Interviewer: The target is a DUF4123 domain-containing protein: MNMDTSNPLPDKLAQPFDTRAGYQAAFSAIISQAGHTLLMCEKDFAEIDLGCKRNFDLLWAFFSQPSPGRLQLLMQDSDYLGRHCPRFMQLYDRFTHLIELRVIPEHLRQWQKGWVVSDHKSYLIRHHYDWYRGELANDPQIVALLRQQFATLWEQSTSSNALQRLDL

The starting nanobody, numbered sequentially along its chain, is: EVQLVESGGGVVQPGGSLRLSCAASGFTFDFAHMAWYRQAAGIERELIASIVTEELILYVDSVKGRFTISRDNSENTMYLQMNSLRAEDTGLYYCARVKEYFGDENYWGQGTLVTVSS

In silico complex, binder last:
């Protein structure tokens, strides 16, 4: 095989953002790039616009793959999704077996950051709910940390009744 | 199979302009993390600009205000508009699909040569 010196692998590449539009674009990008799993932890998903047509189409494709994707949502407040995201509710109704939502108990809500992990590959983080500063990146140490933090919160969180109220 | 084909390189005077293109195939282009790197003689490849969407673009400081990265998803093509070219911009310019997983490698084109000289 080739005895030549291979090019050095580039350092980790982070795509920073500091605007609402940049944050929303990063969110759509991580959905589009996901193969099998999406883990999302947010305050209430109001700033991500899960109900927009772009995210609806991306999530529909994610769930409709031959090996369907799975989505887990953690949030502090489920009211916004239940009241203001009818396109997301259509996804939930269609793909109920692939989507799980839980609400973080009040005593575990010291987190002020939003974050998403796709598979074991990449993450999106918004460093504080008060502004739109963060990054879309693939640092494996941060991916592993965020997956572990998600699993810990998930185990101590409970299913949300907000989506079920729409059927009552 | 992933393929990246650069074009548009050439010889220009300082202060001149060039537009590079990268035709991509073999993967879903929309939302793919794409980048331009350059390599001057005796130096490792360096990132100069990256794009995920028109709202999510990064430039290194040395090219901000002079270079514009863009993409046309309907043509599976990324572009680099280079204005106000300087001698230090001389190098081999590579199109890259940035690795999605840290353990992977970027996929690279073969490069297109840009020479800025009097």
């Amino acid at each position: 095989m080739n005895m030549d010196t291979s090019n050095p692998l580039p350092d980790k590449l982070a795509q920073p953002f500091d605007t609402r539009a940049g944050y929303q674009a990063a969110f759509s990008a991580i959905i589009s790039q996901a193969g099998h799993t999406l883990l999302m932890c947010e305050k209430d998903f109001a700033e991500i616009d899960l109900g927009c047509k772009r995210n609806f189409d991306l999530l529909w494709a994610f769930f409709s793959q031959p090996s369907p994707g799975r989505l887990q949502l953690l949030m502090q407040d489920s009211d916004y999704l239940g009241r203001h995201c009818p396109r997301f509710m259509q996804l939930y109704d269609r793909f109920t077996h692939l989507i799980e939502l839980r609400v973080i108990p009040e005593h575990l809500r010291q987190w002020q950051k939003g974050w998403v992990v796709s598979d074991h590959k990449s993450y999106l983080i918004r460093h504080h709910y008060d502004w739109y500063r963060g990054e879309l990146a693939n640092d494996p140490q941060i991916v592993a940390l965020l997956r572990q933090q998600f699993a810990t919160l998930w185990e101590q969180s409970t299913s949300s009744n907000a989506l079920q109220r729409l059927d009552l | 199979e992933v393929q990246l084909v650069e074009s548009g390189g050439g010889v220009v005077q300082p202060g001149g302009s060039l537009r590079l293109s990268c035709a991509a195939s073999g993967f879903t282009f929309d939302f793919a993390h794409m980048a331009w790197y350059r390599q001057a003689a005796g130096i490792e490849r360096e990132l100069i600009a990256s794009i995920v969407t028109e709202e999510l673009i990064l430039y290194v400081d040395s090219v901000k205000g002079r270079f514009t990265i863009s993409r046309d998803n309907s043509e599976n093509t990324m572009y680099l508009q280079m204005n106000s070219l300087r001698a230090e911009d001389t190098g081999l310019y590579y199109c890259a699909r940035v690795k999605e997983y840290f353990g992977d490698e970027n996929y690279w084109g073969q490069g297109t040569l840009v020479t800025v000289s009097s």

All structures and binding outcomes here are computed predictions, not measurements.

What happens on changing the binder's serine 50 to glycine?

Designer: Ser50, in CDR2, hydrogen-bonds to the target's Gln15. The mutant underperforms the starting design in silico and has no reliable pose. Losing the hydroxyl, or loosening the backbone, may be responsible.

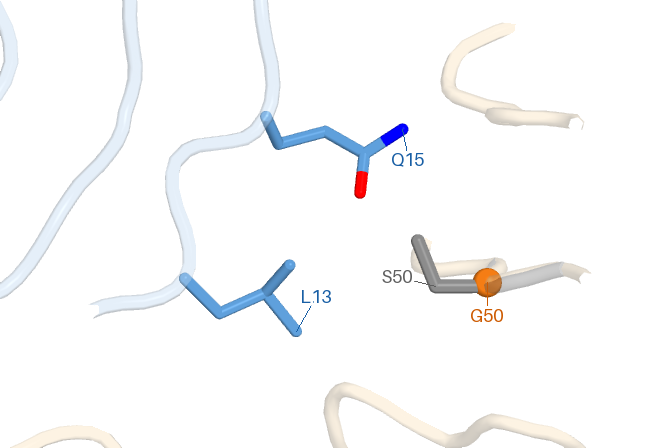
Serine 50 to glycine, overlaid on the earlier pose near target Leu13 and Gln15, with the old residue gray, the new orange and the target's blue. Throughout, dashed lines are the polar contacts of just the one model drawn; the text counts only contacts that most of the models share.

Interviewer: And the binder's leucine 56 to methionine?

Designer: Leu56, in CDR2, lies against target Gln15, Phe17 and Ala26, and its backbone hydrogen-bonds to Gln15. Methionine underperforms in silico. No dependable pose emerges, perhaps because this site prefers leucine's compact, branched shape.

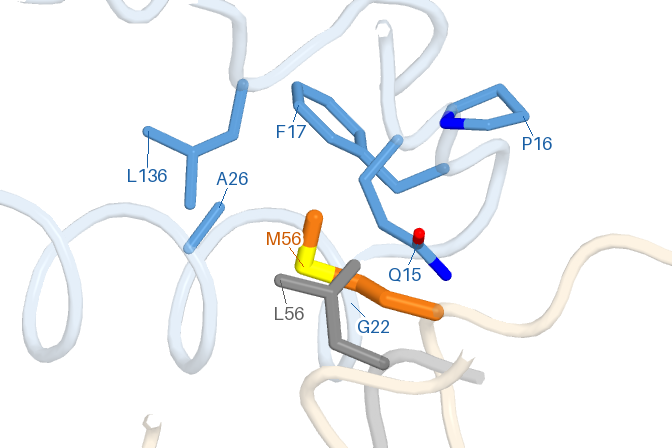
Leucine 56 to methionine, near target Gln15, Phe17 and Ala26.

Interviewer: What about tyrosine 101 to asparagine, in CDR3?

Designer: Tyr101 rests on target His120 and Lys121. This mutant underperforms in silico, and its placement is uncertain. A small amide probably cannot cover the surface that the ring does.

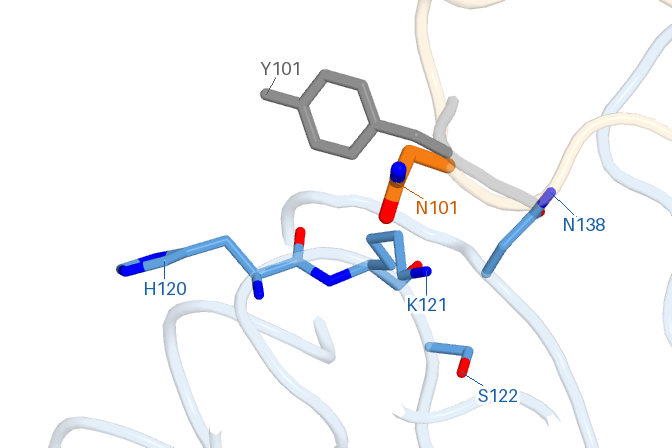
Tyrosine 101 to asparagine, overlaid on the earlier pose near target His120 and Lys121.

Interviewer: Suppose the binder combines leucine 58 to asparagine with tyrosine 101 to phenylalanine?

Designer: Leu58, in CDR2, touches target Pro16, while Tyr101 meets target His120 and Lys121. In silico, the pair underperforms. There is no trustworthy pose to inspect, and the two substitutions' effects cannot be separated.

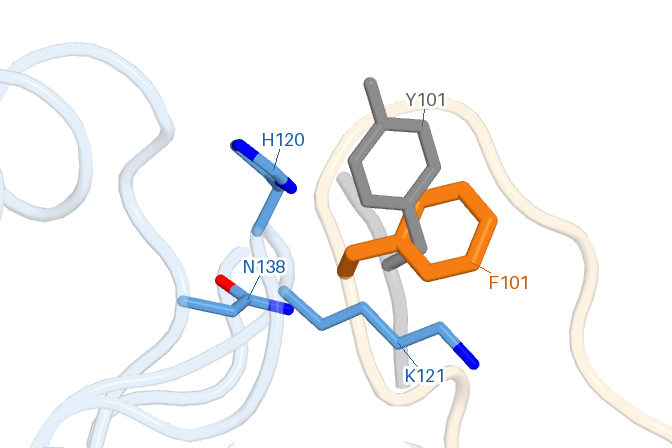
Tyrosine 101 to phenylalanine, near target His120, Lys121 and Asn138.

Interviewer: How does the binder's phenylalanine 102 to tyrosine fare?

Designer: Phe102, in CDR3, contacts target Lys12 and Pro140. The mutant underperforms the start in silico, with no settled pose. The added hydroxyl may be hard to accommodate.

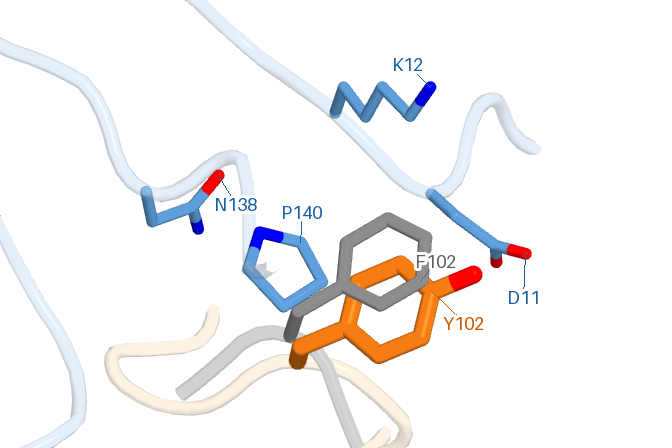
Phenylalanine 102 to tyrosine, near target Lys12 and Pro140.

Interviewer: And valine 52 to isoleucine, in CDR2?

Designer: Val52 sits against target Gln15. This mutant outperforms the start in silico by a wide margin and becomes the incumbent, the design that subsequent mutants build on. Ile52 still touches Gln15, and binder Leu56 gains target Gly22 and Ala25, on a helix. Hydrogen bonds to Gln15 from the binder's His33, Ser50 and Leu56 backbone disappear. The extra carbon may encourage a fit whose packing outweighs those bonds.

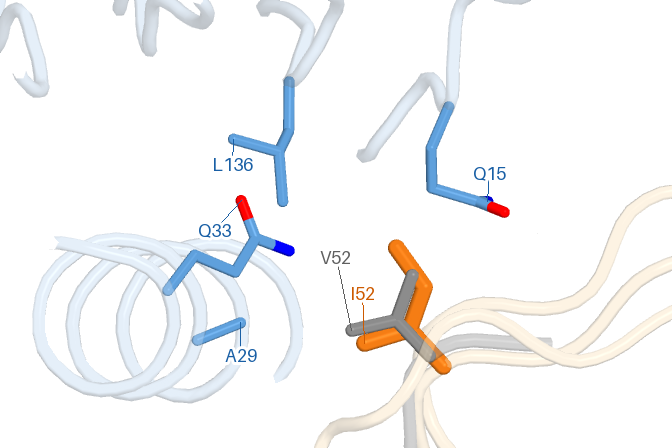
Valine 52 to isoleucine, near target Gln15, Ala29 and Leu136.

Interviewer: What about valine 98 to tyrosine with asparagine 106 to alanine, both in CDR3?

Designer: Val98 only grazes target Leu13, and Asn106 has no consistent partner. Together the substitutions outperform the incumbent in silico, and both are kept. The pose shifts: Tyr98 meets target Leu9 and Leu13, while binder Ala106 and framework Tyr37 also reach Leu9. Covering these loop leucines plausibly helps, though neither substitution can take the credit alone.

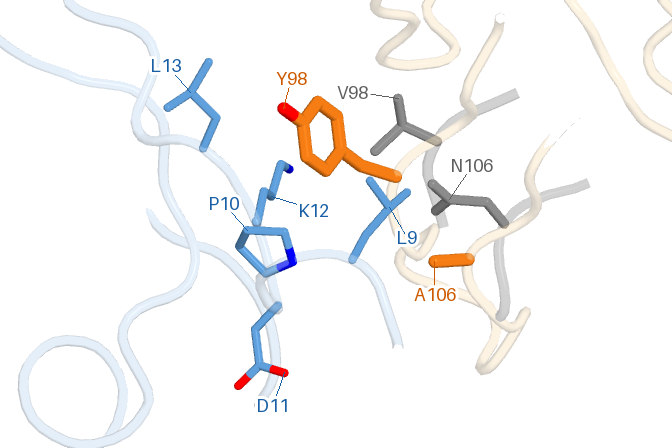
Valine 98 to tyrosine and asparagine 106 to alanine, near target Leu9 and Leu13.

Interviewer: What does the binder's leucine 56 to phenylalanine do?

Designer: Leu56 now nestles among target Gln15, Gly22, Ala25 and Ala26. Phenylalanine underperforms severely in silico, leaving no credible pose. The ring is probably too bulky so close to the helix, and the methionine result also suggests that hydrophobicity alone is insufficient.

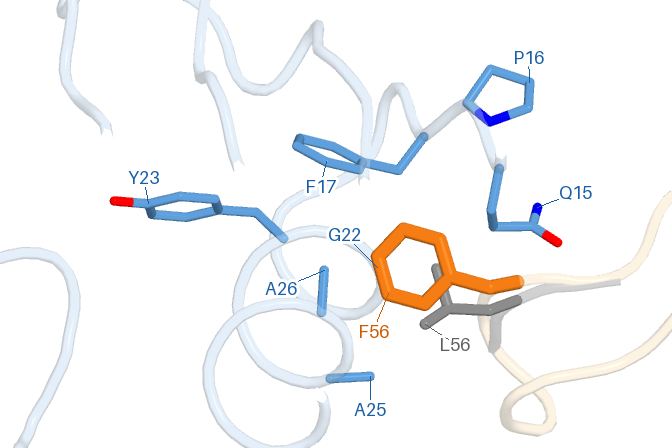
Leucine 56 to phenylalanine, overlaid on the earlier pose near target Gly22, Ala25 and Ala26.

Interviewer: And glycine 103 to serine, in CDR3?

Designer: Gly103 makes no lasting contact with the target. The mutant outperforms in silico and takes over as incumbent. Ser103 brushes target Leu9 and Asn138, and the backbone of binder Ile57 gains a hydrogen bond to target Gln15. Serine's own light contacts explain little, but it may steady the loop.

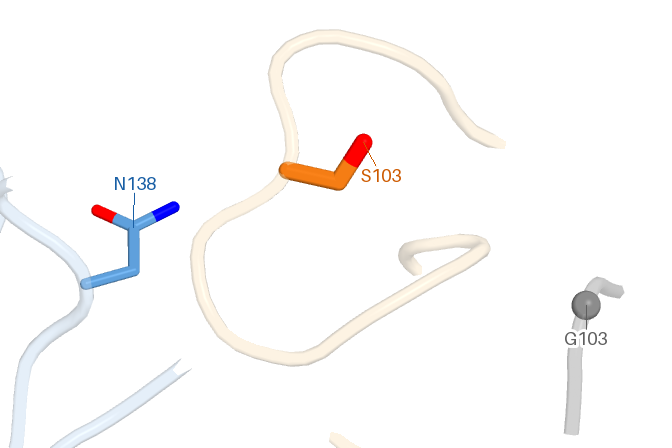
Glycine 103 to serine near target Asn138, with the earlier binder overlaid on the new pose.

Interviewer: How does phenylalanine 102 to tyrosine fare in this version of the binder?

Designer: Phe102 now lies among target Leu13, Ala14, Gln15, Leu136, Ala137 and Asn138, with a backbone hydrogen bond to Asn138. In silico, tyrosine underperforms by a large margin. It keeps all those contacts and adds hydrogen bonds to Gln15, so the contacts do not explain the result. Stripping water from the hydroxyl might cost more than the bonds repay.

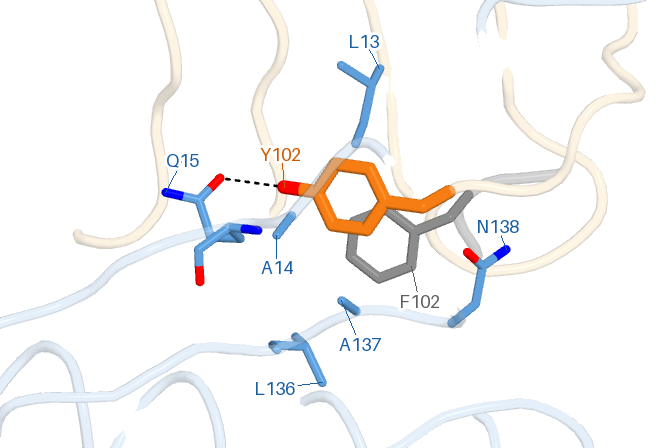
Phenylalanine 102 to tyrosine, near target Leu13, Gln15, Leu136 and Asn138.

Interviewer: What about the binder's leucine 58 to serine?

Designer: Leu58 leans on target Pro16. The mutant roughly matches the incumbent in silico and is not adopted. Ser58 hydrogen-bonds to target Gln15 in a shifted pose, where binder Ile52 gains contact with Gln15 and binder Tyr98 loses target Leu9. The gains and losses may cancel.

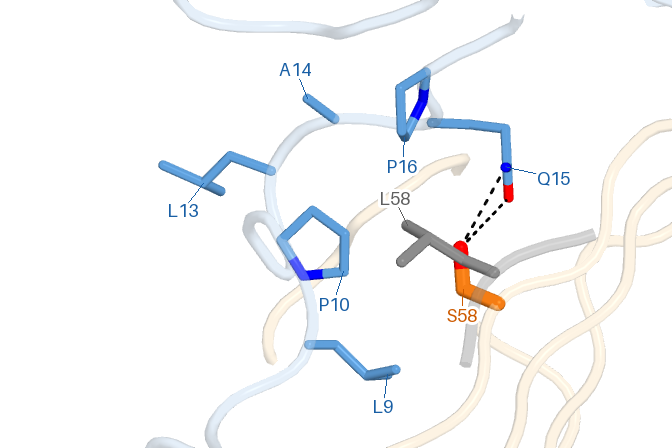
Leucine 58 to serine, near target Gln15 and Pro16.

Interviewer: Suppose CDR3 takes tyrosine 98 to threonine and tyrosine 101 to phenylalanine?

Designer: Tyr98 touches target Leu9, and Tyr101 now meets target Ala29, Gln33 and Leu136. The combination underperforms in silico. The pose moves, and Thr98 finds no stable partner. Phe101 keeps the ring's contacts and adds a backbone hydrogen bond to target Asn138. Binder Phe31 gains one to target Gln33, and binder Ile52 meets target Gln15. Losing the contact with Leu9 may outweigh these gains, but the missing hydroxyl at 101 could matter too.

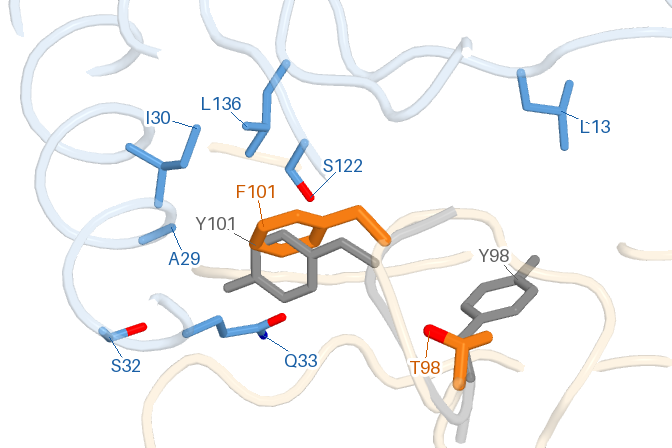
Tyrosine 98 to threonine and tyrosine 101 to phenylalanine, near target Leu13, Ala29, Gln33 and Leu136.

Interviewer: And the binder's isoleucine 52 to leucine with alanine 106 to leucine?

Designer: In the incumbent, Ile52 lightly touches target Ala29 and Leu136, and Ala106 just reaches target Thr5. The two designs are about level in silico, so the incumbent stays. Leu52 contacts target Gln15, while Leu106 has no persistent contact. Both positions seem to allow some variation, although opposing effects could be hidden.

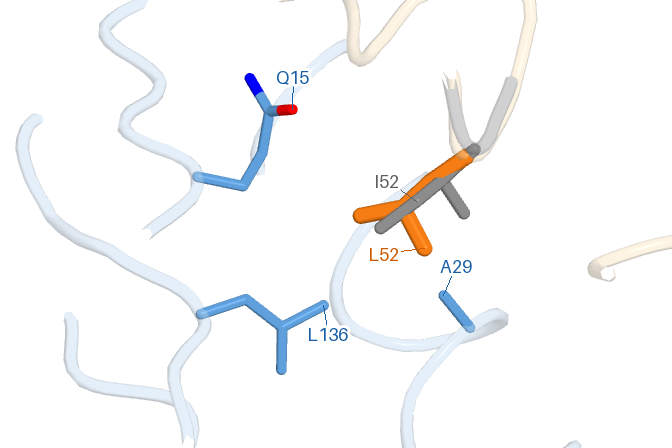
Isoleucine 52 to leucine, near target Gln15, Ala29 and Leu136.

Interviewer: What about tyrosine 101 to leucine with aspartate 104 to serine, in CDR3?

Designer: Tyr101 spans target Ala29, Gln33 and Leu136, and Asp104 skims target Leu9. This mutant underperforms in silico. Leu101 keeps Gln33 and Leu136 but loses Ala29, Ser104 grazes target Pro8, and binder Ile52 gains target Gln15. Leucine may fill the site less fully, though removing the charge at 104 could also contribute.

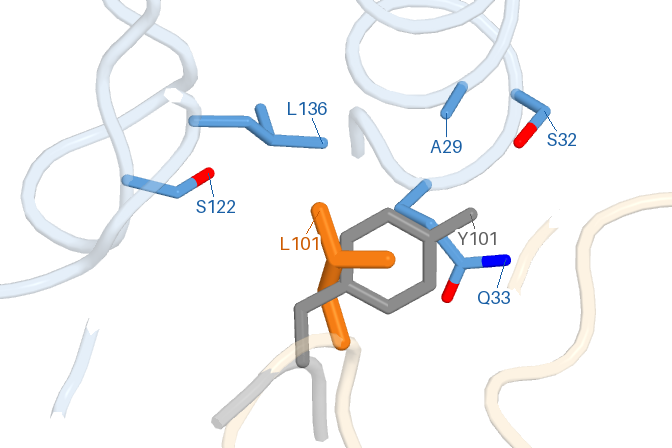
Tyrosine 101 to leucine, near target Ala29, Gln33 and Leu136.

Interviewer: And serine 50 to aspartate with leucine 56 to phenylalanine, in CDR2?

Designer: Ser50 makes marginal contact with target Gln15, and Leu56 fits against target Gln15, Gly22, Ala25 and Ala26. The pair underperforms heavily in silico and cannot be placed reliably. Phe56 alone already carries a large penalty in an earlier incumbent, so it may account for this, leaving aspartate's effect unknown.

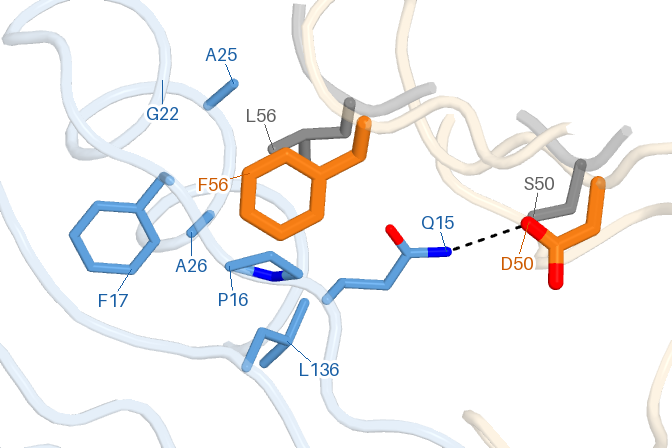
Serine 50 to aspartate and leucine 56 to phenylalanine, near target Gln15, Gly22, Ala25 and Ala26.

Interviewer: Which design ranks highest overall?

Designer: The one carrying valine 52 to isoleucine, valine 98 to tyrosine, glycine 103 to serine and asparagine 106 to alanine. It far outperforms the start in silico, with a confidently predicted interface.

Its sequence is: EVQLVESGGGVVQPGGSLRLSCAASGFTFDFAHMAWYRQAAGIERELIASIITEELILYVDSVKGRFTISRDNSENTMYLQMNSLRAEDTGLYYCARYKEYFSDEAYWGQGTLVTVSS

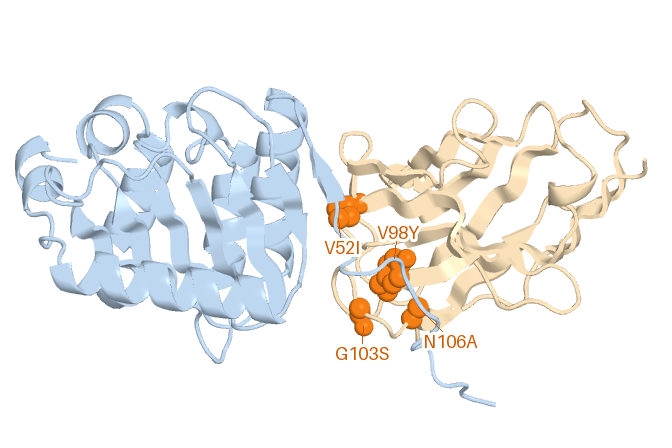
The final complex, with the target pale blue, the binder pale orange and side chains that differ from the start as orange spheres.

Interviewer: What does this target want from a binder?

Designer: The predictions favor closely fitted, largely hydrophobic contacts. The binder's Leu56 sits against the helix bearing target Gly22, Ala25 and Ala26. Its Phe102 lies between the target's Leu13 to Gln15 and Leu136 to Asn138 stretches. Tyrosines appear to suit binder position 98, on target Leu9, and position 101, on target Ala29, Gln33 and Leu136, though that evidence comes mostly from paired substitutions. Isoleucine is favored over valine at binder position 52 and serine over glycine at 103, while 58 accepts leucine or serine.

The modelled interface also includes binder Phe31 on the helical patch around target Ala29 and Leu58, binder Glu55 against target Ala21 and Ala25, and a salt bridge from binder Glu100 to target Lys121. No mutant tests these. The backbones of binder Ile57 and Phe102 hydrogen-bond to target Gln15 and Asn138, respectively.

In the binder, the predictions disfavor methionine or phenylalanine at 56, glycine at 50, asparagine at 101 and tyrosine at 102, even when that tyrosine adds hydrogen bonds.